# Side-chain swaps in an antibody Fv against a YqcC-like protein

The target is a YqcC-like domain-containing protein from Gammaproteobacteria.

Target sequence: MEKVEYQIADLLLAIETEMRRLALWGEQPPEPERLESLVPFCHDTLEFHQWLQWVFLPQMKRLLENGQTLPTECDIYPLAEYSFNQQPTDAAQLLTLILNFDRLISRNN

Starting Fv, with heavy and light chains each numbered sequentially: VH: EVQLQQSGPELVKPGASVKMSCKASGYTSIFYYMHWVKQKPGQGLEWIGYIDPDNGKTKYNEKFKGKATLTSDKSSSTAYMELSSLASEDSAVYYCARADVGAFLDYWGQGTLVTVSA VL: NIMMTQSPSSLAVSAGEKVTMSCKSSQSVFLSPNNLNLLAWYQQKPGQSPKLLIYWASKRYSGVPDRFTGSGSGTDFTLTISSVQAEDLAVYYCHQQTAPQTFGGGTKLEIK

A model of the two together, with the target as the first chain:
């Protein structure tokens, strides 16, 4: 595993840890039908933090574990910022972690 | 930079099939879907469907089920669309376009012109 | 399917004038789980592929000039160009992603 892959893995763990601290981490997966939405990225069936927990983070972890090519561009921060600004939860630290993740992935182009 | 390079124009006869390609570069496609959009000359845009190139799952506009088949080759970062049973109404420019996580079509290919001619 | 109706179908204005065009959906494109209007605006210049201008009804895509403003919610949306320039000659399309995706029929903008 290359040095950048360790940094990415650390950020994924930090994102999960912060989501748990904010009570944004569910213990039960969504019904499979909600993951198969006709609307891209499940905007009609999942809140952003559910998409992050059940779609985004598992796919990134799978790439790292399988030694697959990592994304060369990532820009999830605008959606995260918009979504969390609609909620009373103080997600400033989580948003910082997500921004750092976007920058780390995009810098490796 | 992100680029979507589509295959060249096709001149085909009624009843035939055509398969066109969209090669992606400058990004890895894990959280980006590839959409396909039809535009008849001088007319508007019509959504065909999308494919998740990571796992091959597709969603289709009902109007294009049976007409269009979307596939992808992850190793070459290439998405494909095959159009079957071509007729004159299928003459159009066909675009591939990348969907950002926010569900926007932020990068478009240059288009593939398909002309169905007897 | 959600039908997207754009008006006017075409218009012509002089450079420097303000332009407003409408997009109406047959059903709401507002999604409660994320409080998003899943509506975008695209610009297609002659001989070119479409380009993203506005997403979530009102957010400018990176690099889009400030003269482009999107507004509206639910079923009624507007694209405004505050001071039209010659390079704004194009067809403008709205696009929804709350159901099987659909585009509006387009508004063609010409510069006198």
């Amino acid at each position: 595993m290359e040095k950048v892959e360790y940094q990415i893995a650390d950020l994924l763990l930090a994102i999960e840890t912060e989501m748990r601290r904010l009570a944004l981490w569910g213990e039960q997966p969504p019904e499979p039908e909600r993951l198969e939405s006709l609307v891209p990225f499940c905007h009609d069936t999942l809140e952003f933090h559910q998409w992050l927990q059940w779609v985004f983070l598992p796919q990134m972890k799978r790439l790292l574990e399988n030694g697959q090519t990592l994304p060369t561009e990532c820009d999830i921060y605008p959606l995260a910022e918009y979504s969390f600004n609609q909620q009373p939860t103080d997600a400033a630290q989580l948003l910082t972690l997500i921004l750092n993740f976007d920058r780390l992935i995009s810098r490796n182009n | 930079e992100v680029q979507l390079q589509q295959s060249g124009p096709e001149l085909v006869k009624p009843g035939a099939s055509v398969k066109m390609s969209c090669k992606a570069s400058g990004y890895t496609s894990i959280f980006y879907y590839m959409h396909w959009v039809k535009q008849k000359p001088g007319q508007g845009l019509e959504w065909i469907g999308y494919i998740d190139p990571d796992n091959g799952k597709t969603k289709y506009n009902e109007k294009f089920k049976g007409k269009a088949t979307l596939t992808s080759d992850k190793s070459s970062s290439t998405a494909y669309m095959e159009l079957s049973s071509l007729a004159s109404e299928d003459s159009a420019v066909y675009y591939c376009a990348r969907a950002d996580v926010g569900a926007f079509l932020d990068y478009w290919g240059q288009g593939t012109l398909v002309t169905v001619s007897a | 399917n959600i039908m997207m109706t754009q008006s006017p179908s075409s218009l012509a204005v002089s450079a420097g004038e303000k332009v407003t065009m409408s997009c109406k959906s047959s059903q709401s494109v507002f999604l409660s789980p994320n409080n998003l209007n899943l509506l975008a605006w695209y610009q297609q210049k002659p001989g070119q592929s479409p380009k993203l201008l506005i997403y979530w009804a009102s957010k400018r895509y990176s690099g889009v000039p400030d003269r482009f403003t999107g507004s509206g919610s639910g079923t009624d949306f507007t694209l405004t160009i505050s001071s039209v320039q010659a390079e704004d000659l194009a067809v403008y399309y709205c696009h929804q992603q709350t159901a099987p995706q659909t585009f509006g029929g387009g508004t063609k903008l010409e510069i006198k």

None of these binders has been made or assayed, and every structure and binding effect is a computed prediction.

## Step 1: heavy Y27→K and Y32→W

With the starting design as the incumbent, heavy Y27→K plus Y32→W keeps predicted affinity at baseline. In CDR-H1, Y27 only grazes target T72 and E73, and the lysine packs against E73 without forming a salt bridge. Heavy position 32 trades a faint touch on target E73 to D75 for one on F41. These marginal contacts seem to matter little, and neither swap is kept.

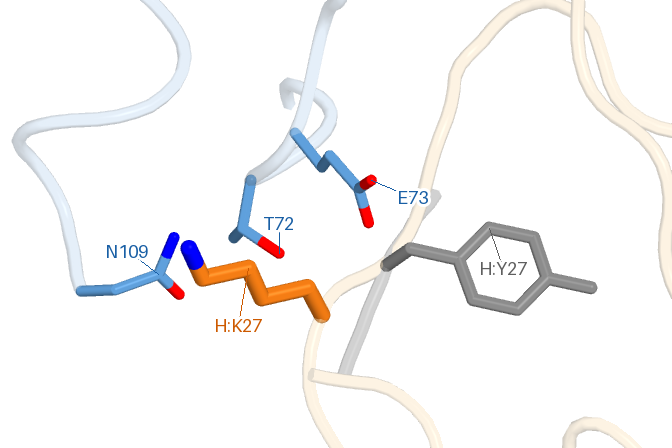
Heavy Y27→K beside target T72, E73 and N109, with the old side chain gray, the new one orange and target residues blue. Only one of the repeated predictions is pictured each time, with dashes for its possible hydrogen bonds; the text counts only contacts that most of the models share.

## Step 2: heavy Y33→Q and A99→V, light N34→S

The variant with heavy Y33→Q, heavy A99→V and light N34→S is predicted to bind better. Heavy Q33 keeps the tyrosine's contact with target F41 but gives up P40, while heavy V99 only brushes F41, as alanine did. Light N34 hydrogen-bonds to the backbone of target H43, L46 and F48; the shorter serine keeps the H43 bond and packs there instead of on E47. The contacts do not explain the gain, and no swap can be singled out. This variant becomes the incumbent.

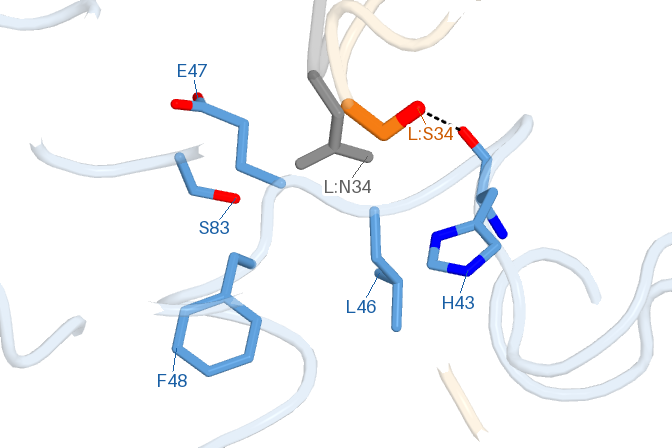
Light N34→S with target H43, L46, E47, F48 and S83.

## Step 3: heavy T28→N, light L31→G and L38→K

With heavy T28→N, light L31→G and light L38→K, predicted affinity falls steeply. In the incumbent, heavy T28 hydrogen-bonds to target T72, light L31 rests on target H43 and D44, and light L38 also meets H43. The variant cannot be placed reliably, so its contacts are unknown. Removing one leucine and charging the other may strip away the nonpolar cover around H43. All are discarded.

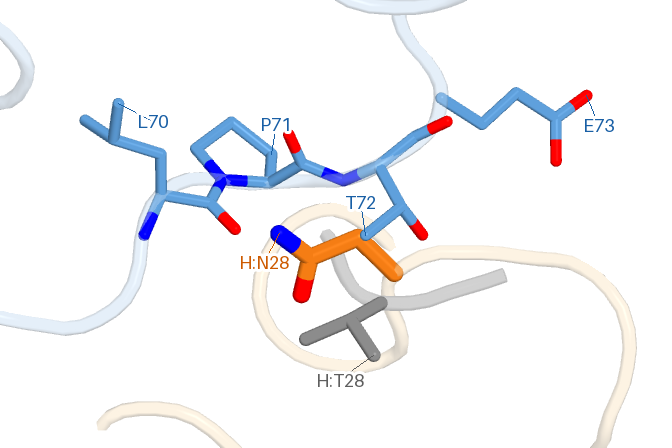
Heavy T28→N laid onto the incumbent's pose, near target L70 to E73.

## Step 4: heavy T28→N and Y32→F, light P33→T

If heavy T28→N, heavy Y32→F and light P33→T are tested together, they are expected to come out level with the incumbent. Heavy N28 moves from target T72 to bond with the L70 backbone and lean on P71, and heavy F32 stays peripheral. Light T33 covers target D44 to E47 as proline did, adding a hydrogen bond to the D44 backbone. Nothing is kept, but tolerance of N28 here points to the light swaps as the trouble in step 3.

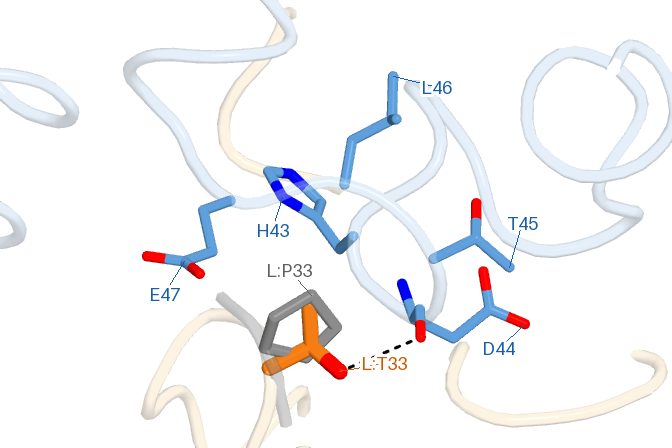
Light P33→T along target H43 to E47.

## Step 5: heavy S29→D and light L31→G

If heavy S29→D and light L31→G are made, binding is expected to be much poorer. Heavy position 29 has no lasting target contact either way. Light G31 loses the leucine's packing on target H43 and D44, and heavy V101 loses its backbone hydrogen bond to H43. Light L31→G recurs from step 3, making it the leading suspect, though it is not isolated. The incumbent stands.

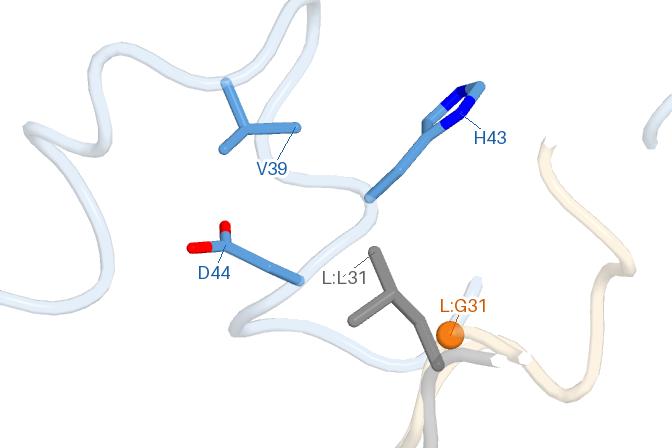
Light L31→G near target V39, H43 and D44.

## Step 6: light L36→V

Light L36→V leaves the Fv a weaker binder in the model. This CDR-L1 leucine spans target H43, L79 and Y82, and the shorter valine no longer reaches L79. New contacts elsewhere, including a hydrogen bond from heavy Y50 to the target L38 backbone, do not compensate. Leucine's shape seems to suit this partly helical surface better, and it stays.

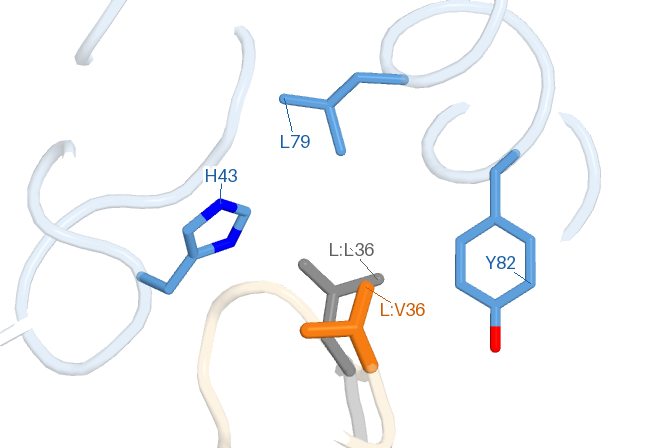
Light L36→V with target H43, L79 and Y82.

## Step 7: heavy Y32→F and light S34→Y

Against the incumbent, heavy Y32→F with light S34→Y sharply lowers predicted affinity. No dependable arrangement of the complex emerges. Heavy F32 was tolerated in step 4, so suspicion falls on light position 34, where serine sits against target H43 and bonds to its backbone. A site that accommodates serine or asparagine may have no room for a ring. Both swaps are dropped.

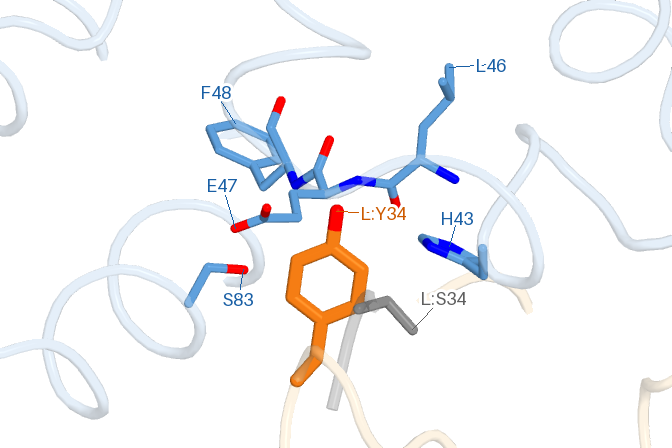
Light S34→Y laid onto the incumbent's pose, with target H43, L46, E47, F48 and S83.

## Step 8: heavy V101→A

The heavy V101→A variant is predicted to bind far worse. From CDR-H3, valine fits among target F41, W51, I76 and L79 while its backbone bonds to H43. Alanine retains only I76, and the neighboring contacts of heavy Q33 with target F41 and light L36 with target L79 also vanish. So large a cost for two methyl groups suggests that this hydrophobic pocket anchors the interface. Valine stays.

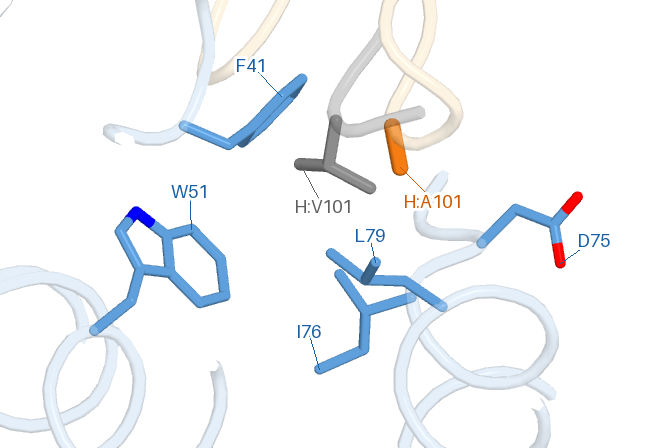
Heavy V101→A among target F41, W51, D75, I76 and L79.

## Step 9: heavy Y32→G

For heavy Y32→G, predicted affinity falls. The tyrosine only skims target F41 and E73 to D75, yet with glycine, heavy Q33 leaves F41 and heavy V101 loses its bond to target H43. Since tryptophan and phenylalanine both appeared in level variants, an aromatic ring here may brace the neighboring binder loops. The swap is dropped.

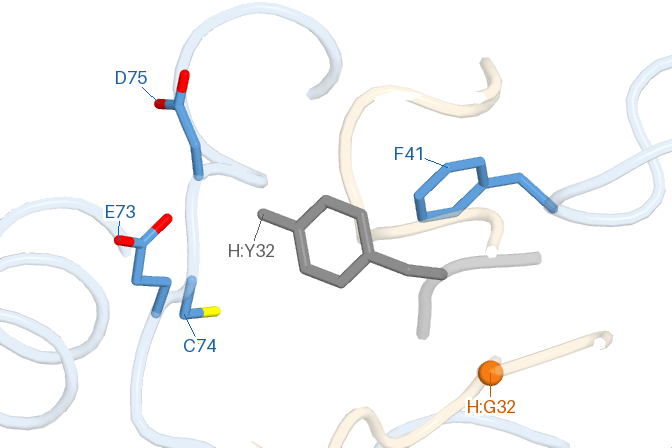
Heavy Y32→G near target F41, E73, C74 and D75.

## Step 10: heavy A103→I

If heavy A103→I is tested, it is expected to finish behind the incumbent. This CDR-H3 alanine hardly meets target H43, whereas isoleucine packs on both P40 and H43. Meanwhile light L38 loses its own contact with H43. The added bulk may crowd an already well-filled spot, and alanine is retained.

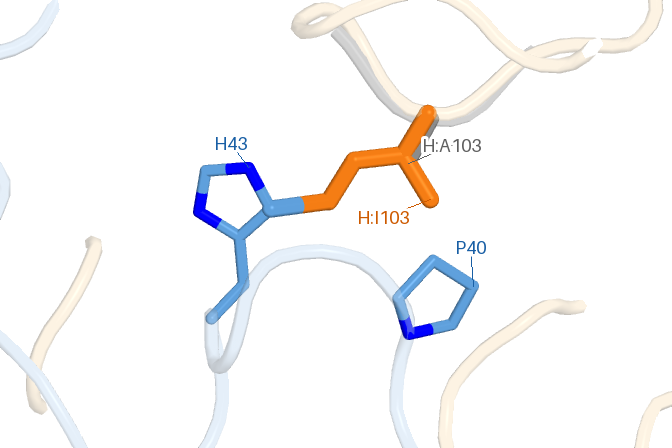
Heavy A103→I against target P40 and H43.

## Step 11: heavy I30→R

If heavy I30→R is made, binding is expected to be far poorer. Isoleucine lies against target Q59 and L63, and the arginine variant finds no trustworthy placement. A long, charged side chain is plausibly a poor substitute for compact nonpolar packing on this uncharged patch. The incumbent is unchanged.

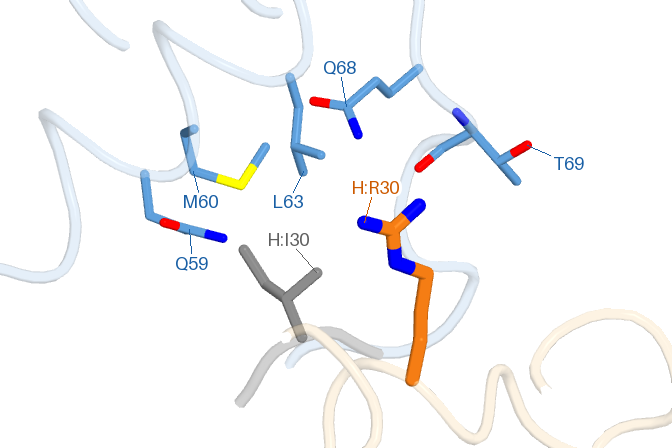
Heavy I30→R laid onto the incumbent's pose, with target Q59, M60, L63, Q68 and T69.

## Step 12: light P33→V and Q97→M

Light P33→V with Q97→M leaves the Fv a stronger binder, by prediction. Light V33 covers the same target stretch as proline, D44 to E47. In CDR-L3, Q97 only grazes target V39 and P40, while methionine settles onto P40, a sensible nonpolar pairing. Light N35 gains a hydrogen bond to target Q86, although light L36 leaves L79 and light L38 leaves H43. The swaps share the credit and form the new incumbent.

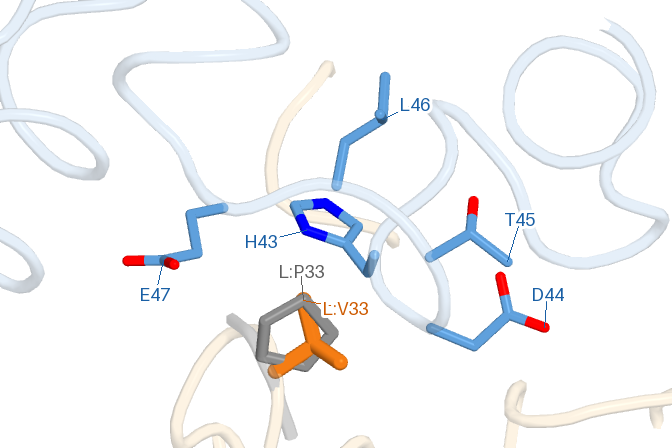
Light P33→V along target H43 to E47.

## Step 13: heavy F31→L and R98→N, light L36→M

Relative to the incumbent, heavy F31→L, heavy R98→N and light L36→M together lower predicted affinity greatly. Heavy L31 keeps target F56 but exchanges M60 for W51. Heavy N98, short and neutral, forfeits the salt bridge with target E73, while light M36 preserves the contacts with target H43 and Y82. The lost charge pair and aromatic ring are both plausible causes, and the set is discarded.

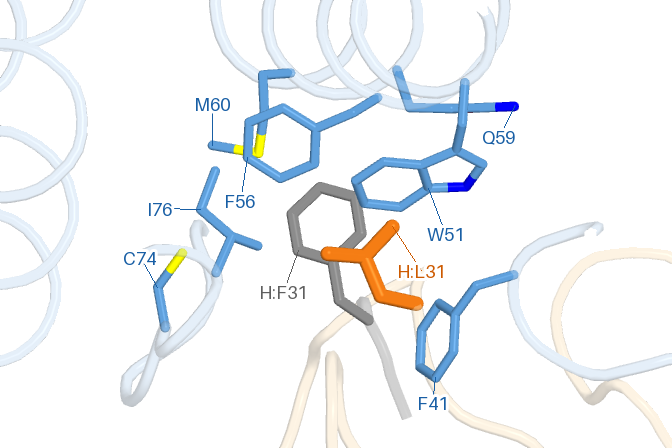
Heavy F31→L among target F41, W51, F56, Q59, M60, C74 and I76.

## Step 14: heavy S29→G

The heavy S29→G variant is predicted to bind better. Serine makes no lasting contact, and glycine only brushes target P71 and E73. Around it, heavy T28 gains a backbone-to-backbone bond with target T72, heavy F31 reaches target Q59, and heavy D54 hydrogen-bonds to Q59, while contacts with P71 and L63 are shed. Glycine's backbone freedom may let CDR-H1 settle more favorably. It joins the incumbent.

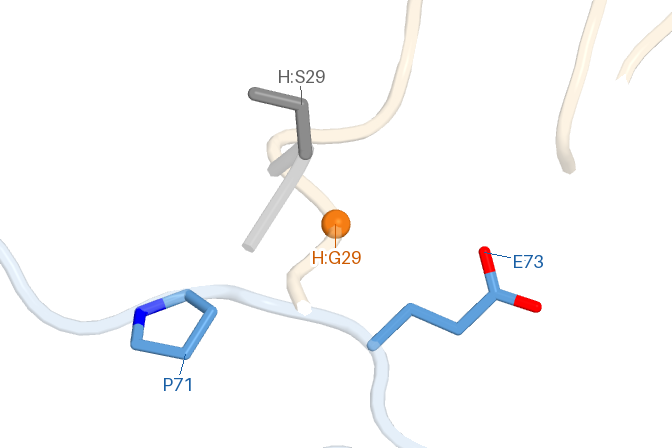
Heavy S29→G near target P71 and E73.

## Step 15: heavy Q33→R and V99→A, light M97→Q

With heavy Q33→R, heavy V99→A and light M97→Q, predicted affinity drops a long way. All three incumbent residues now pack on target P40, and heavy Q33 also on F41. Afterwards heavy R33 and light Q97 only skim that loop, and heavy A99 loses touch. Heavy A103 picks up P40, but apparently cannot replace their combined cover. None is kept.

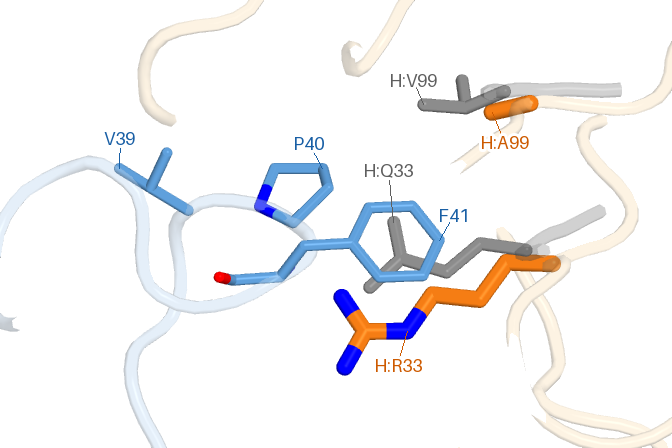
Heavy Q33→R and V99→A beside target V39, P40 and F41.

## Step 16: heavy L105→I

If heavy L105→I is tested, it is expected to come out ahead of the incumbent. Neither side chain holds a target contact, so the effect appears indirect. Heavy I30 gains target F56 and heavy F31 gains target I76 and F101, while heavy T28 gives up its bonds to T72. The altered branching in CDR-H3 may help CDR-H1 seat deeper in the hydrophobic surface. The swap is carried forward.

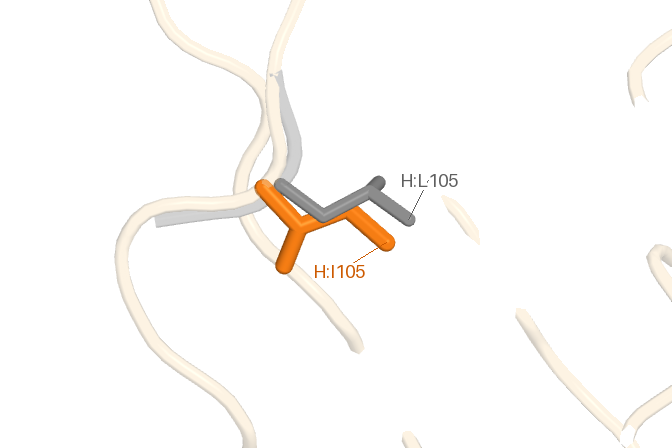
Heavy L105→I, with no target residue close enough to draw.

## Step 17: heavy G29→F and Q33→M, light L36→F

If heavy G29→F, heavy Q33→M and light L36→F are made, binding is expected to be much poorer. Heavy F29 loses glycine's faint touch on target P71, and heavy M33 leaves target P40 and F41. Light F36 adds target L79 to H43 and Y82, so reaching L79 is evidently no guarantee. Heavy I30 comes off target F56 and Q59 and heavy F31 off W51, hinting at an unseated CDR-H1. The incumbent stands.

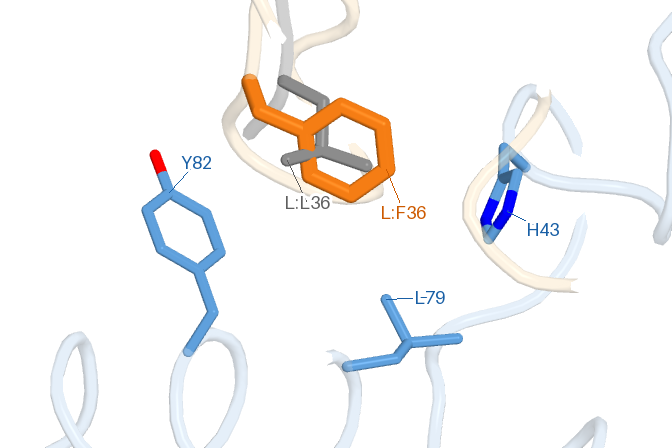
Light L36→F with target H43, L79 and Y82.

## Step 18: heavy Y27→F and light Y55→Q

Heavy Y27→F with light Y55→Q leaves a weaker predicted binder. Peripheral in step 1, heavy Y27 now lies along target T69 to P71 and bonds to T72 through its backbone; phenylalanine only grazes T72 and E73. In the framework, light Q55 loses the tyrosine's slight touch on target P78. Heavy I30 also leaves target F56, and heavy F31 leaves I76 and F101. Either swap could be responsible, and both are dropped.

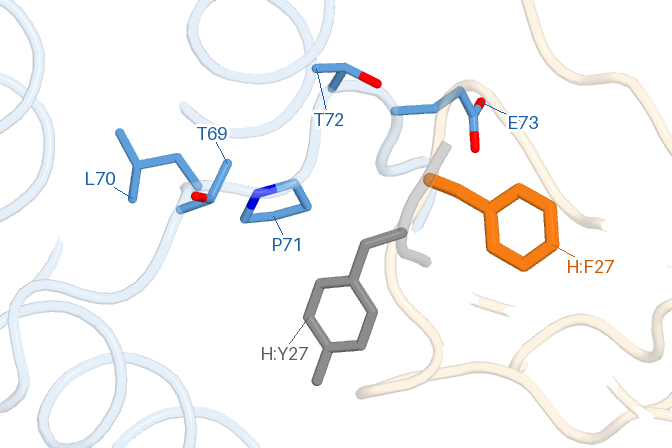
Heavy Y27→F near target T69 to E73.

## The final design

The best design is the step 16 incumbent, predicted to bind far better than the start, with a confidently modelled interface. It carries heavy S29→G, Y33→Q, A99→V and L105→I, and light P33→V, N34→S and Q97→M.

Final sequence: VH: EVQLQQSGPELVKPGASVKMSCKASGYTGIFYQMHWVKQKPGQGLEWIGYIDPDNGKTKYNEKFKGKATLTSDKSSSTAYMELSSLASEDSAVYYCARVDVGAFIDYWGQGTLVTVSA VL: NIMMTQSPSSLAVSAGEKVTMSCKSSQSVFLSVSNLNLLAWYQQKPGQSPKLLIYWASKRYSGVPDRFTGSGSGTDFTLTISSVQAEDLAVYYCHQMTAPQTFGGGTKLEIK

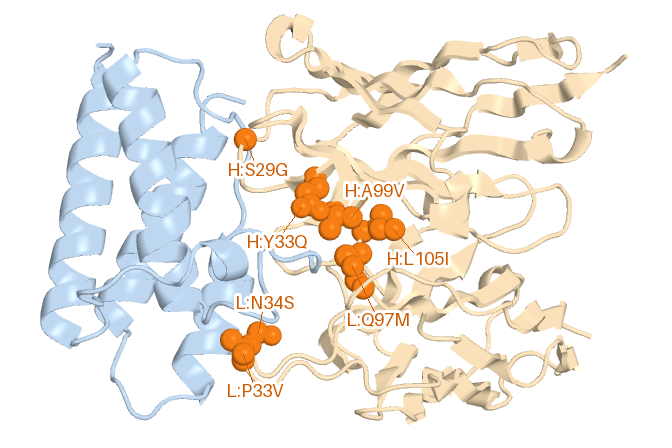
The whole final complex, with the target pale blue, the binder pale orange and side chains that differ from the start as orange spheres.

## What this target wants

The predictions favor a hydrophobic center: heavy V101 in the pocket of target F41, W51, I76 and L79, with nonpolar heavy I30 and aromatic F31 around target W51 and F56. Glycine at heavy 29, a ring at heavy 32 and isoleucine at heavy 105 appear to support that fit indirectly.

Around target H43, they favor leucines at light 31 and 36, a small hydrogen-bonding residue at light 34 and alanine at heavy 103. With less certainty, since these changed only in groups, they favor heavy Q33 and light M97 over target P40, heavy Y27 along target T69 to T72, and the salt bridge from heavy R98 to target E73.

They argue against shrinking heavy 101 or the CDR-L1 leucines, removing the ring at heavy 32, putting arginine at heavy 30, and adding bulk at heavy 103 or, probably, light 34.